# Side-chain preferences of a nanobody designed against a DUF4352 protein

A phenylalanine flanked by glutamates, in a loop of the target, was the most distinctive residue of the site studied here. The target was a DUF4352 domain-containing protein from Bacillota, possibly a single domain of it, and the binder was a nanobody. All structures and effects on binding were estimates from structure prediction, and none was measured.

Target sequence: MEIIQHEQQKHNILLTSDYCPNQAMINEFQTIFFTCKLQRIELCEKELKDFIVDDGARFLMLHVTIRNITNEILTMYKDDFMITFDNEGPFEAEDNFGIRNQLPDEYALKPQEEISGCLVFIISSSAKKIMLSYTEYFDDESEGKTYKLKYKIG

Starting nanobody: QVQLVESGGGLVQAGGSLRLSCAASGFTVSGIRMWWYRQAPGKEREWVAAIAKRSDRTWYADSVKGRFTISRDNAKNTVYLQMNSLKPEDTAVYYCNVQLVSDSGRISFYWGQGTQVTVSA

Predicted complex (target, then binder):
């Protein structure tokens, strides 16, 4: 992961590989439908494109690559990706702000198709830890396993 | 202009039920993500339930799953928390919360004043 410092208070944080309380750093997970690899974590203070968030909050952008590992067309929903920070949450990924390569609210992946883009969240400016989670949902709306990626950001 | 007003709290015996209401003004609850939180004395505020923009999705903290139900009534512009099989551990002030985006792109967080729920043994 890379750290990129931006003049407009955008901060890329290289989350260390040693924030994983019970195991080595894990940057990806595989569900029964897709793989998700976290490529980069970016923090943006107060302003992202034309959007301004209230004091005490900041933007968190998780840049991911998602690959459909099934033989069927897979419909993805950004609302199935949740953030937890410092015992707050879970919170769904934010609606599309029109920033470059933000993942759509809903999109389809053909078999074996891959997409790269970012999920945007709003977290407390004081947050020290984040957890990205995803829960498998089936056509009958029953739940499967929950997958988690955890990072220290402060 | 935006306001959230919780009501329906009170004293109830363990095993009882309460329904909390979160009446919204200044925005419509239809299609908007909303949350319930609670805070017990001396503890950090914790999330309890969420209702997604799509009304087919709700989430619950493990401690309340199966006992609490979040719902919305668009006609009354109100979000509810139905609390069944209440336990003394559910004693807390309950808050509803919303995050809104204005036409100018300002993202703001709104909390109600809270409503006290007390569950006696």
């Amino acid at each position: 992961m890379e750290i990129i410092q931006h003049e407009q208070q955008k901060h890329n944080i290289l989350l260390t590989s040693d924030y994983c309380p019970n195991q080595a750093m894990i940057n990806e997970f595989q569900t029964i439908f897709f793989t998700c690899k976290l490529q980069r974590i970016e923090l943006c203070e107060k302003e992202l494109k034309d959007f301004i968030v209230d004091d005490g909050a900041r933007f968190l952008m998780l840049h991911v690559t998602i690959r459909n590992i099934t033989n069927e067309i897979l419909t993805m929903y950004k609302d199935d990706f949740m953030i937890t920070f410092d015992n707050e949450g879970p919170f769904e990924a934010e609606d599309n702000f029109g920033i470059r390569n933000q993942l759509p609210d809903e999109y389809a992946l053909k078999p074996q198709e891959e997409i790269s883009g970012c999920l945007v969240f709003i977290i407390s400016s004081s947050a020290k830890k984040i957890m990205l989670s995803y829960t498998e949902y089936f056509d009958d709306e029953s739940e499967g396993k929950t997958y988690k990626l955890k990072y220290k950001i402060g | 202009q935006v306001q959230l007003v919780e009501s329906g709290g009170g004293l109830v015996q363990a095993g009882g039920s309460l329904r909390l209401s979160c009446a919204a003004s200044g925005f419509t609850v239809s299609g908007i993500r909303m949350w319930w939180y609670r805070q017990a004395p001396g503890k950090e505020r914790e999330w309890v339930a969420a209702i997604a923009k799509r009304s087919d999705r709700t989430w619950y903290a493990d401690s309340v799953k199966g006992r609490f139900t979040i719902s919305r009534d668009n006609a009354k512009n109100t979000v509810y928390l139905q609390m069944n099989s209440l336990k003394p551990e559910d004693t807390a002030v309950y808050y509803c919360n919303v995050q809104l985006v204005s036409d100018s792109g300002r993202i703001s967080f709104y909390w109600g004043q809270g409503t006290q729920v007390t569950v006696s043994a």

Residues were numbered sequentially along each chain, without an antibody numbering scheme. In the starting model, nanobody Trp35 and Tyr37 lay against that phenylalanine, target Phe91. Of the binding loops, CDR1 and CDR2 offered basic side chains to the target's acids, while CDR3 reached a hydrophobic patch. Each candidate was built on and compared with the reference, the best design up to that point.

## 1. Positions 54 and 109

With alanine in place of Arg54 (CDR2) and tyrosine in place of Phe109 (CDR3), the first candidate was predicted to bind far worse than the starting design. Arg54 had rested on target Tyr77, and Phe109 on target Ile122. Alanine removed most of one side chain and tyrosine made the other more polar, but no reliable complex emerged to show which mattered.

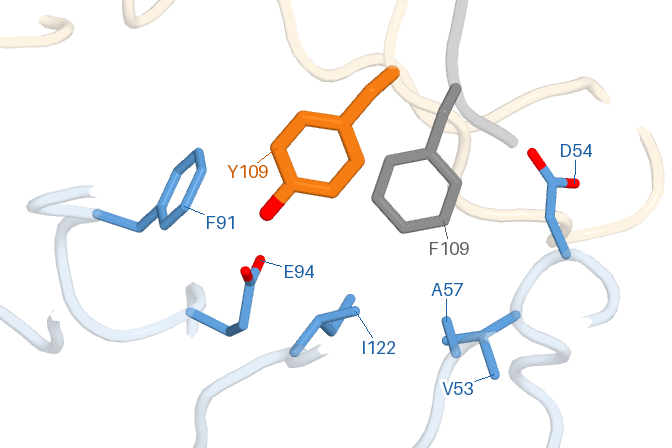
Tyrosine in place of Phe109 near target Val53, Ala57 and Ile122, with the old side chain gray, the new one orange and target residues blue. Here and below, any dashes link polar atoms that lie close in one sampled model; the discussion ignores those that don't recur across predictions.

## 2. Positions 33 and 34

Glutamine in place of Arg33 and phenylalanine in place of Met34, both in CDR1, raised computed binding. Gln33 gave up arginine's salt bridges to target Glu92 and Glu94, but kept its other Glu92 contacts and added a hydrogen bond to the target's Pro90 backbone. Neither residue at 34 touched the target consistently.

Nearby, nanobody Lys53 gained contacts with target Asp79, Glu92 and Ala93, while Arg54 left target Tyr77. A better-seated CDR2 may have contributed, though neither replacement could be credited alone. This candidate became the reference.

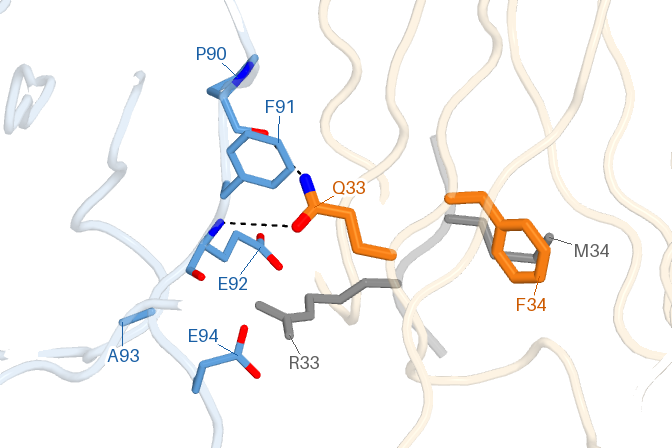
Glutamine in place of Arg33 and phenylalanine in place of Met34, with target Pro90, Glu92 and Glu94.

## 3. Positions 52 and 107

Proline in place of Ala52 (CDR2) and tyrosine in place of Ile107 (CDR3) gave a candidate that scored far below the reference and had no dependable pose. Ala52 had only grazed target Glu92. Ile107, however, had nestled among target Phe51, Val53, Phe59, Phe97 and Ile122, its backbone hydrogen-bonded to target Ile52 and Asp54. A hydroxyl might have suited that patch poorly, or proline might have distorted CDR2.

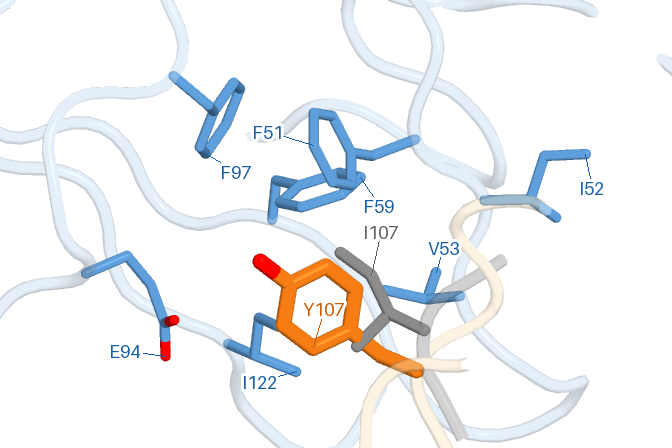
Tyrosine in place of Ile107, among target Phe51, Val53, Phe59, Phe97 and Ile122.

## 4. Positions 57 and 99

Computed binding went down with methionine in place of Arg57 (CDR2) and arginine in place of Gln99 (CDR3). Methionine still leaned on target Tyr137 but lost arginine's hydrogen bond to it. Arg99 turned a hydrogen bond with target Glu94 into a salt bridge, yet this apparently favorable pairing did not yield a net gain.

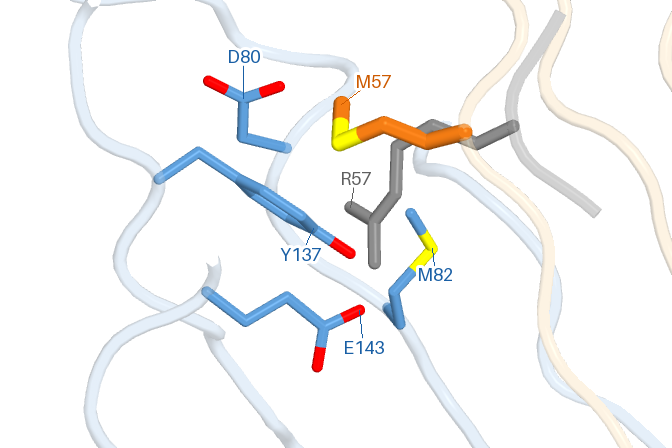
Methionine in place of Arg57, near target Asp80, Met82 and Tyr137.

## 5. Positions 107 and 109

A candidate carrying serine in place of Ile107 and leucine in place of Phe109 was predicted to bind far more weakly. It could not be placed with confidence. Small, polar serine probably left the hydrophobic patch uncovered, while leucine offered less surface than the ring that had lain on target Ala57 and Ile122.

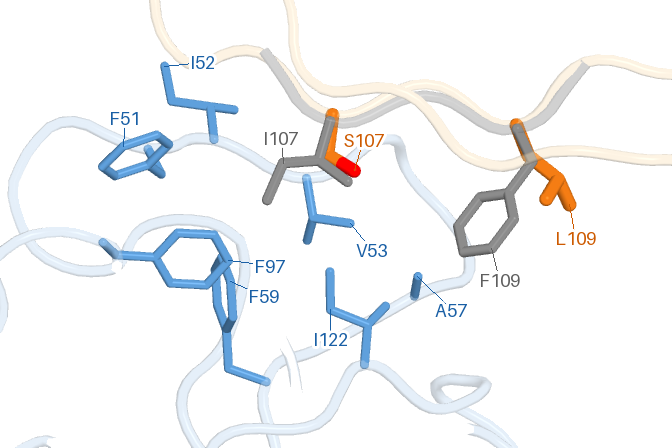
Serine in place of Ile107 and leucine in place of Phe109, laid onto the reference pose beside target Phe51, Ala57 and Ile122.

## 6. Positions 53 and 107

Arginine in place of Lys53 (CDR2) and tryptophan in place of Ile107 left computed binding about the same. Arg53 kept the salt bridge to target Asp79 and traded target Asp95 for Glu92 and Glu94. Trp107 preserved isoleucine's contacts and hydrogen-bonded to target Glu94, which nanobody Gln99 released as it met target Ile122. The patch thus seemed to accept a large ring, making bulk alone an unlikely explanation for candidate 3. The reference was retained.

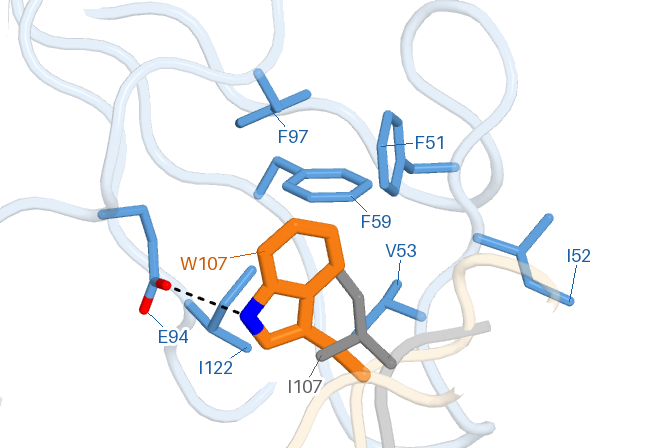
Tryptophan in place of Ile107, with target Phe51, Phe59, Glu94 and Phe97.

## 7. Positions 53 and 57

With asparagine in place of Lys53 and proline in place of Arg57, computed binding fell steeply and the pose became uncertain. Lys53 had formed salt bridges with target Asp79 and Asp95, and Arg57 had hydrogen-bonded to target Tyr137. Neither newcomer had the length or charge to do likewise, and proline may also have strained the loop.

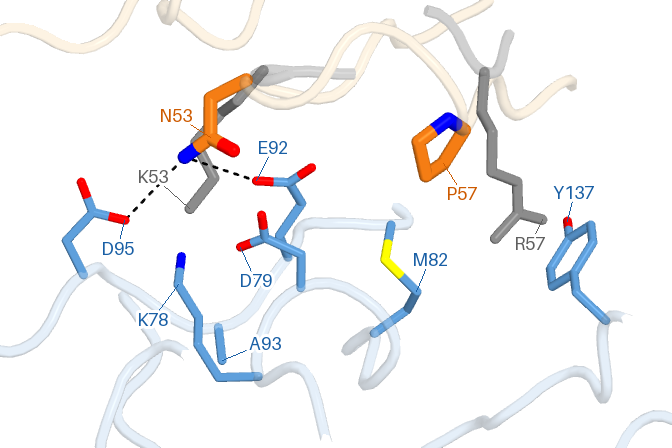
Asparagine in place of Lys53 and proline in place of Arg57, near target Asp79, Asp95 and Tyr137.

## 8. Positions 53 and 108

Isoleucine in place of Lys53 and arginine in place of Ser108 (CDR3) were together predicted to bind much worse. No credible arrangement was found. Isoleucine could not pair with the acids around lysine, and arginine, although complementary in charge, may have been too long to reproduce serine's hydrogen bond to target Asp54.

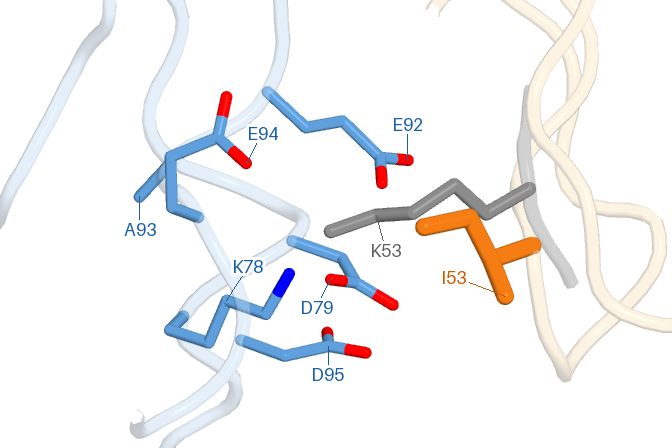
Isoleucine in place of Lys53, near target Asp79, Glu92 and Asp95.

## 9. Positions 54 and 108

The candidate with isoleucine in place of Arg54 and glycine in place of Ser108 scored far below the reference, without a trustworthy pose. In the reference, Arg54 paired with target Asp79 and Asp95 despite the like charge of target Lys78 nearby. Both that charge pairing and serine's hydroxyl for target Asp54 were removed, and either loss could have been responsible.

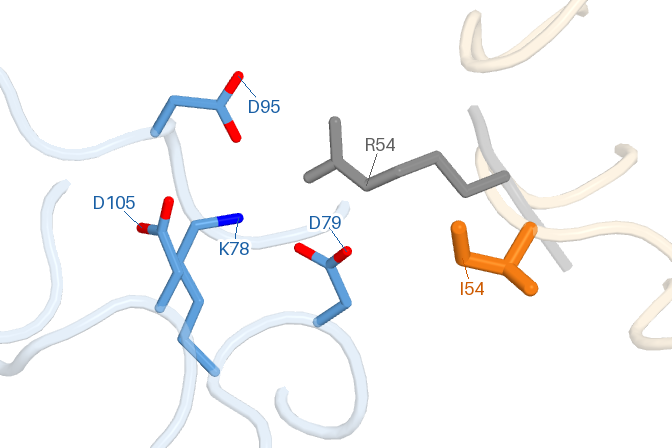
Isoleucine in place of Arg54, near target Lys78, Asp79 and Asp95.

## 10. Positions 99 and 109

Serine in place of Gln99, combined with tyrosine in place of Phe109, was predicted to bind more weakly. The shorter serine no longer reached target Glu94, while Tyr109 kept target Ile122 but lost Ala57. Since a complex was still modelled with Tyr109, the collapse of candidate 1 more probably involved its loss of Arg54, although the backgrounds differed.

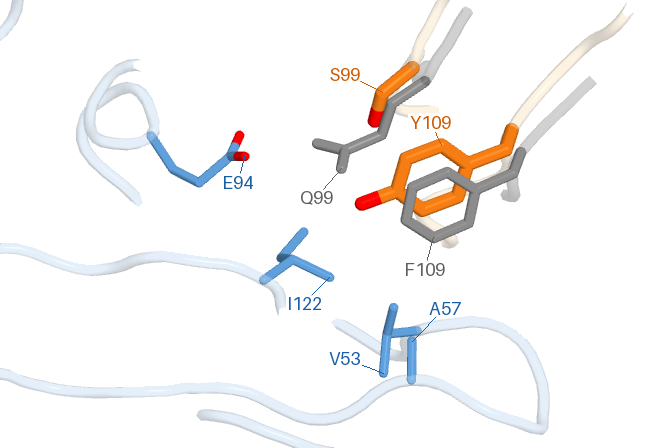
Serine in place of Gln99 and tyrosine in place of Phe109, with target Ala57, Glu94 and Ile122.

## 11. Positions 33 and 54

Computed binding dropped sharply with asparagine in place of Gln33 and serine in place of Arg54. The binding geometry was unresolved. Asparagine, one carbon shorter, may have fallen short of the target backbone at Pro90 and Glu92, and serine could not supply arginine's salt bridges.

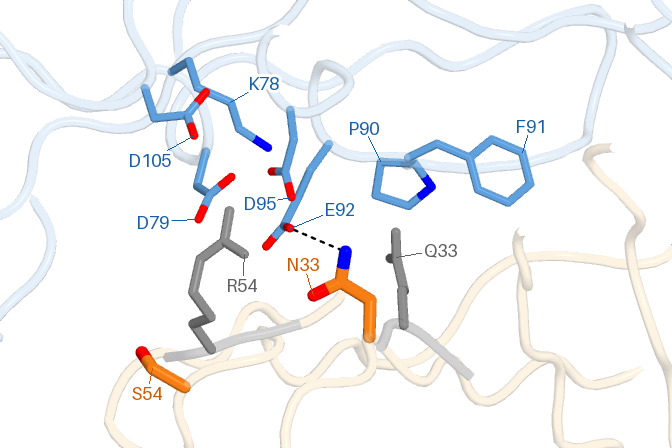
Asparagine in place of Gln33 and serine in place of Arg54, near target Asp79, Pro90, Glu92 and Asp95.

## 12. Positions 29 and 99

Isoleucine in place of Val29 (CDR1) and glutamate in place of Gln99 produced a candidate predicted to bind better. The contacts did not explain this. Position 29 had no lasting target contact before or after, Glu99 exchanged a hydrogen bond with target Glu94 for a like-charge approach, and nanobody Tyr37 lost its hydrogen bond to target Glu88. Both replacements entered the reference, and the bond from 99 to Glu94 appeared dispensable.

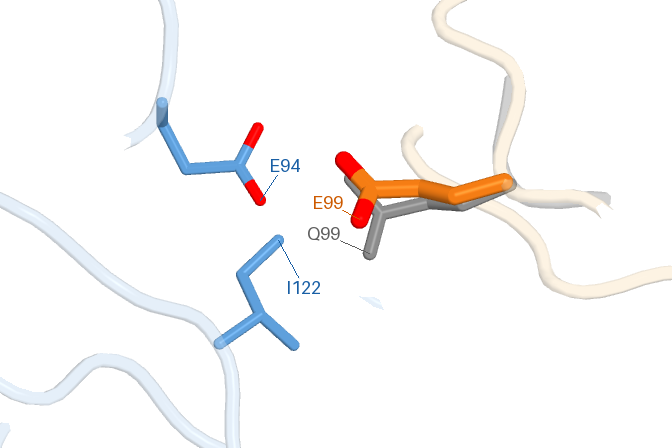
Glutamate in place of Gln99, beside target Glu94 and Ile122.

## 13. Positions 33 and 35

With lysine in place of Gln33 and methionine in place of Trp35 (CDR1), the design scored below the new reference. Lys33 only brushed target Phe91 and Glu92, forfeiting glutamine's hydrogen bonds to the target backbone. Met35 still touched Phe91 but lacked tryptophan's hydrogen bond to the target's Pro90 backbone. A positive charge was evidently no guarantee of pairing with this acidic loop.

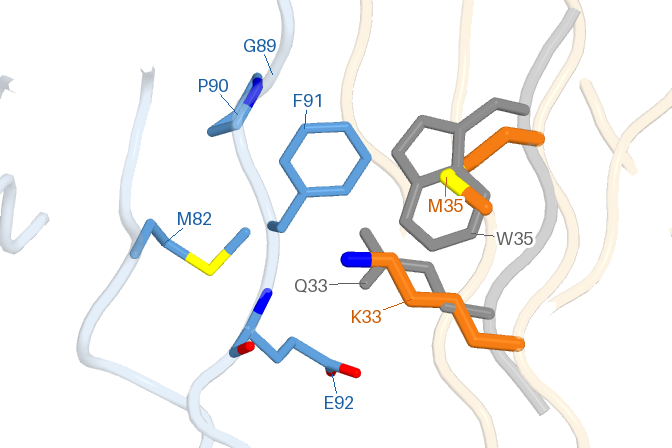
Lysine in place of Gln33 and methionine in place of Trp35, with target Pro90, Phe91 and Glu92.

## 14. Positions 54 and 57

Proline in place of Arg54 and leucine in place of Arg57 sent computed binding far down, leaving no convincing complex. Arg54 had paired with target Asp79 and Asp95, and Arg57 in this reference with target Asp80. Stripping both charges presumably left CDR2 poorly matched to that acidic surface.

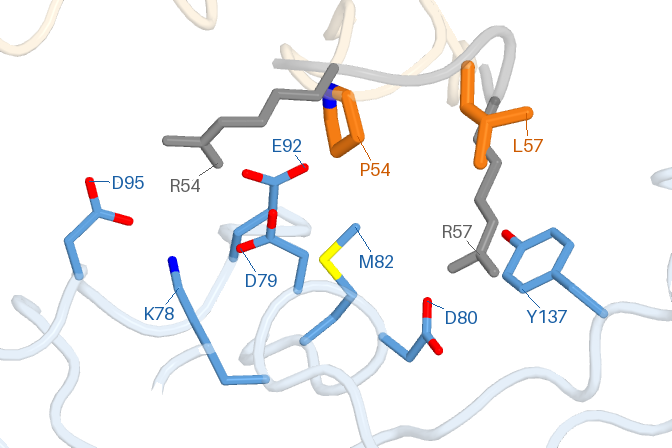
Proline in place of Arg54 and leucine in place of Arg57, near target Asp79, Asp80 and Asp95.

## 15. Positions 59 and 107

A candidate with methionine in place of Trp59 (CDR2) and glycine in place of Ile107 was predicted to bind far worse. Its placement was unreliable. Trp59 had spread across target Met82, Pro90 and Glu92, and glycine left no side chain for the hydrophobic patch, so packing was probably lost in both regions.

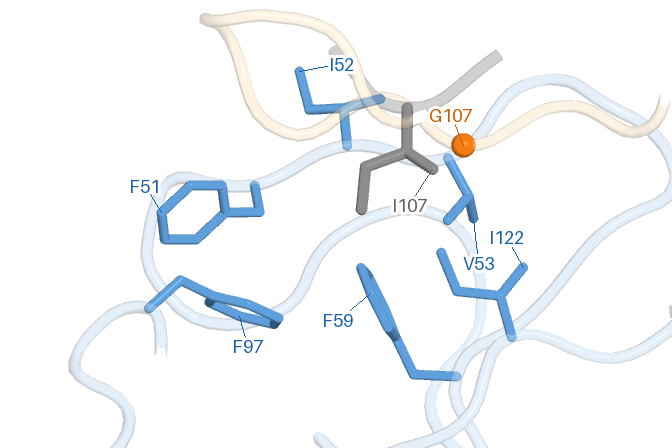
Glycine in place of Ile107, facing target Phe51, Val53, Phe59, Phe97 and Ile122.

## 16. Positions 105 and 107

Glutamate in place of Gly105 (CDR3) and asparagine in place of Ile107 lowered computed binding greatly. Both positions lost their backbone hydrogen bonds: Glu105 merely skimmed target Ile52, and Asn107 kept only a faint contact with target Asp54. New packing of nanobody Tyr37 on target Glu88, and of Glu99 on target Ile122, did not compensate. Plausibly, the polar amide suited the patch badly, or the turn needed glycine's flexibility.

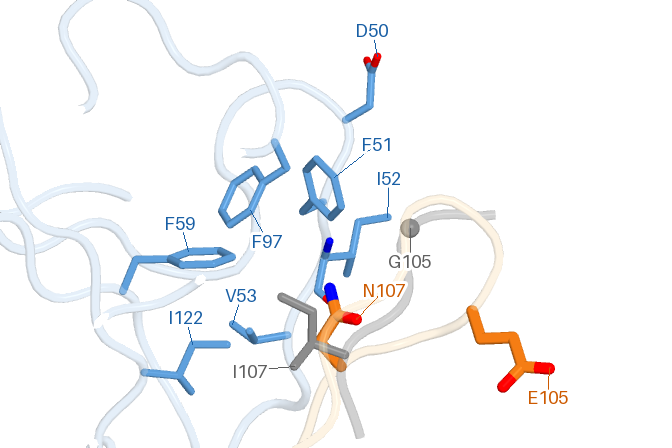
Glutamate in place of Gly105 and asparagine in place of Ile107, with target Phe51, Ile52 and Val53.

## 17. Positions 53 and 54

With tyrosine in place of Lys53 and asparagine in place of Arg54, the candidate scored far below the reference and adopted no well-defined pose. Both original residues had engaged target Asp79 and Asp95. Their neutral successors could donate hydrogen bonds, but these apparently could not stand in for charge.

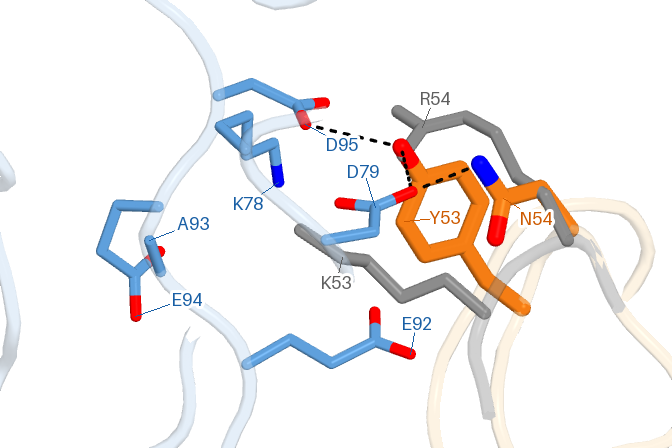
Tyrosine in place of Lys53 and asparagine in place of Arg54, near target Asp79, Glu92 and Asp95.

## 18. Positions 35 and 101

Valine in place of Trp35 and threonine in place of Val101 (CDR3) gave a candidate predicted to bind more tightly. Val35 stayed on target Phe91 without the hydrogen bond to target Pro90, and Thr101, similar in shape to valine, stayed on target Phe51. In the framework, Trp47 gained packing on target Glu88 and Phe91, and Tyr37 recovered its bond to Glu88. The smaller valine may have let the target loop settle closer, although it was not tested alone. Both replacements were kept.

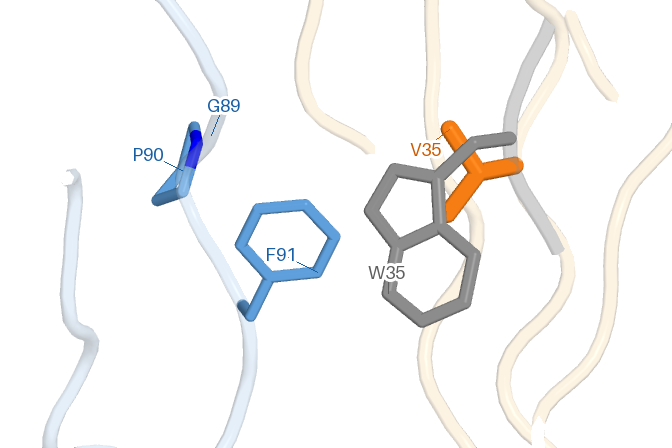
Valine in place of Trp35, beside target Gly89, Pro90 and Phe91.

## What the predictions favored

Candidate 18 was the best overall, with a confidently modelled interface, and was predicted to bind far better than the starting design. It carried the replacements Ile29, Gln33, Phe34, Val35, Glu99 and Thr101.

Final nanobody: QVQLVESGGGLVQAGGSLRLSCAASGFTISGIQFVWYRQAPGKEREWVAAIAKRSDRTWYADSVKGRFTISRDNAKNTVYLQMNSLKPEDTAVYYCNVELTSDSGRISFYWGQGTQVTVSA

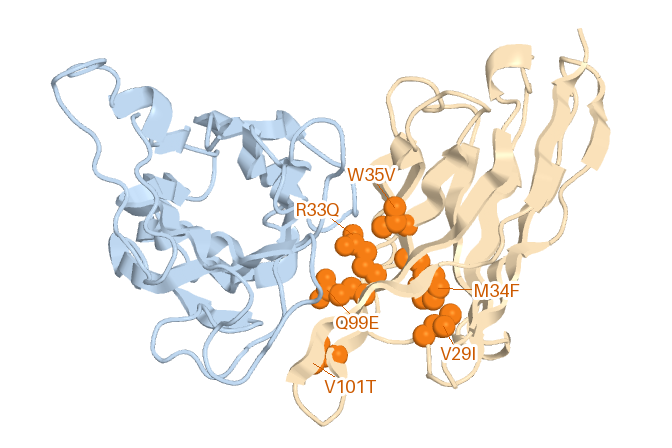
The final complex, with the target pale blue, the nanobody pale orange and side chains differing from the start as orange spheres.

Because replacements came in pairs, the preferences of single positions remained inferences. In CDR3, the predictions favored a substantial hydrophobic residue at 107, isoleucine or tryptophan, for the patch around target Phe51 and Phe59. Around it they favored Gly105 for backbone pairing, Arg106 and Ser108 for target Asp54, and Phe109 for target Ile122.

In CDR2, they favored long, positive side chains at 53, 54 and 57, facing target Asp79, Asp80 and Asp95. Along the target's Phe91 loop, they favored glutamine at 33 for backbone hydrogen bonding and a compact valine at 35, supported by the aromatic Tyr37, Trp47 and Trp59.

The changes to avoid, as modelled, were small or polar residues at 107, loss of positive charge or introduction of proline in CDR2, and positive charges at 33 or 99 chosen merely because a target glutamate lay nearby.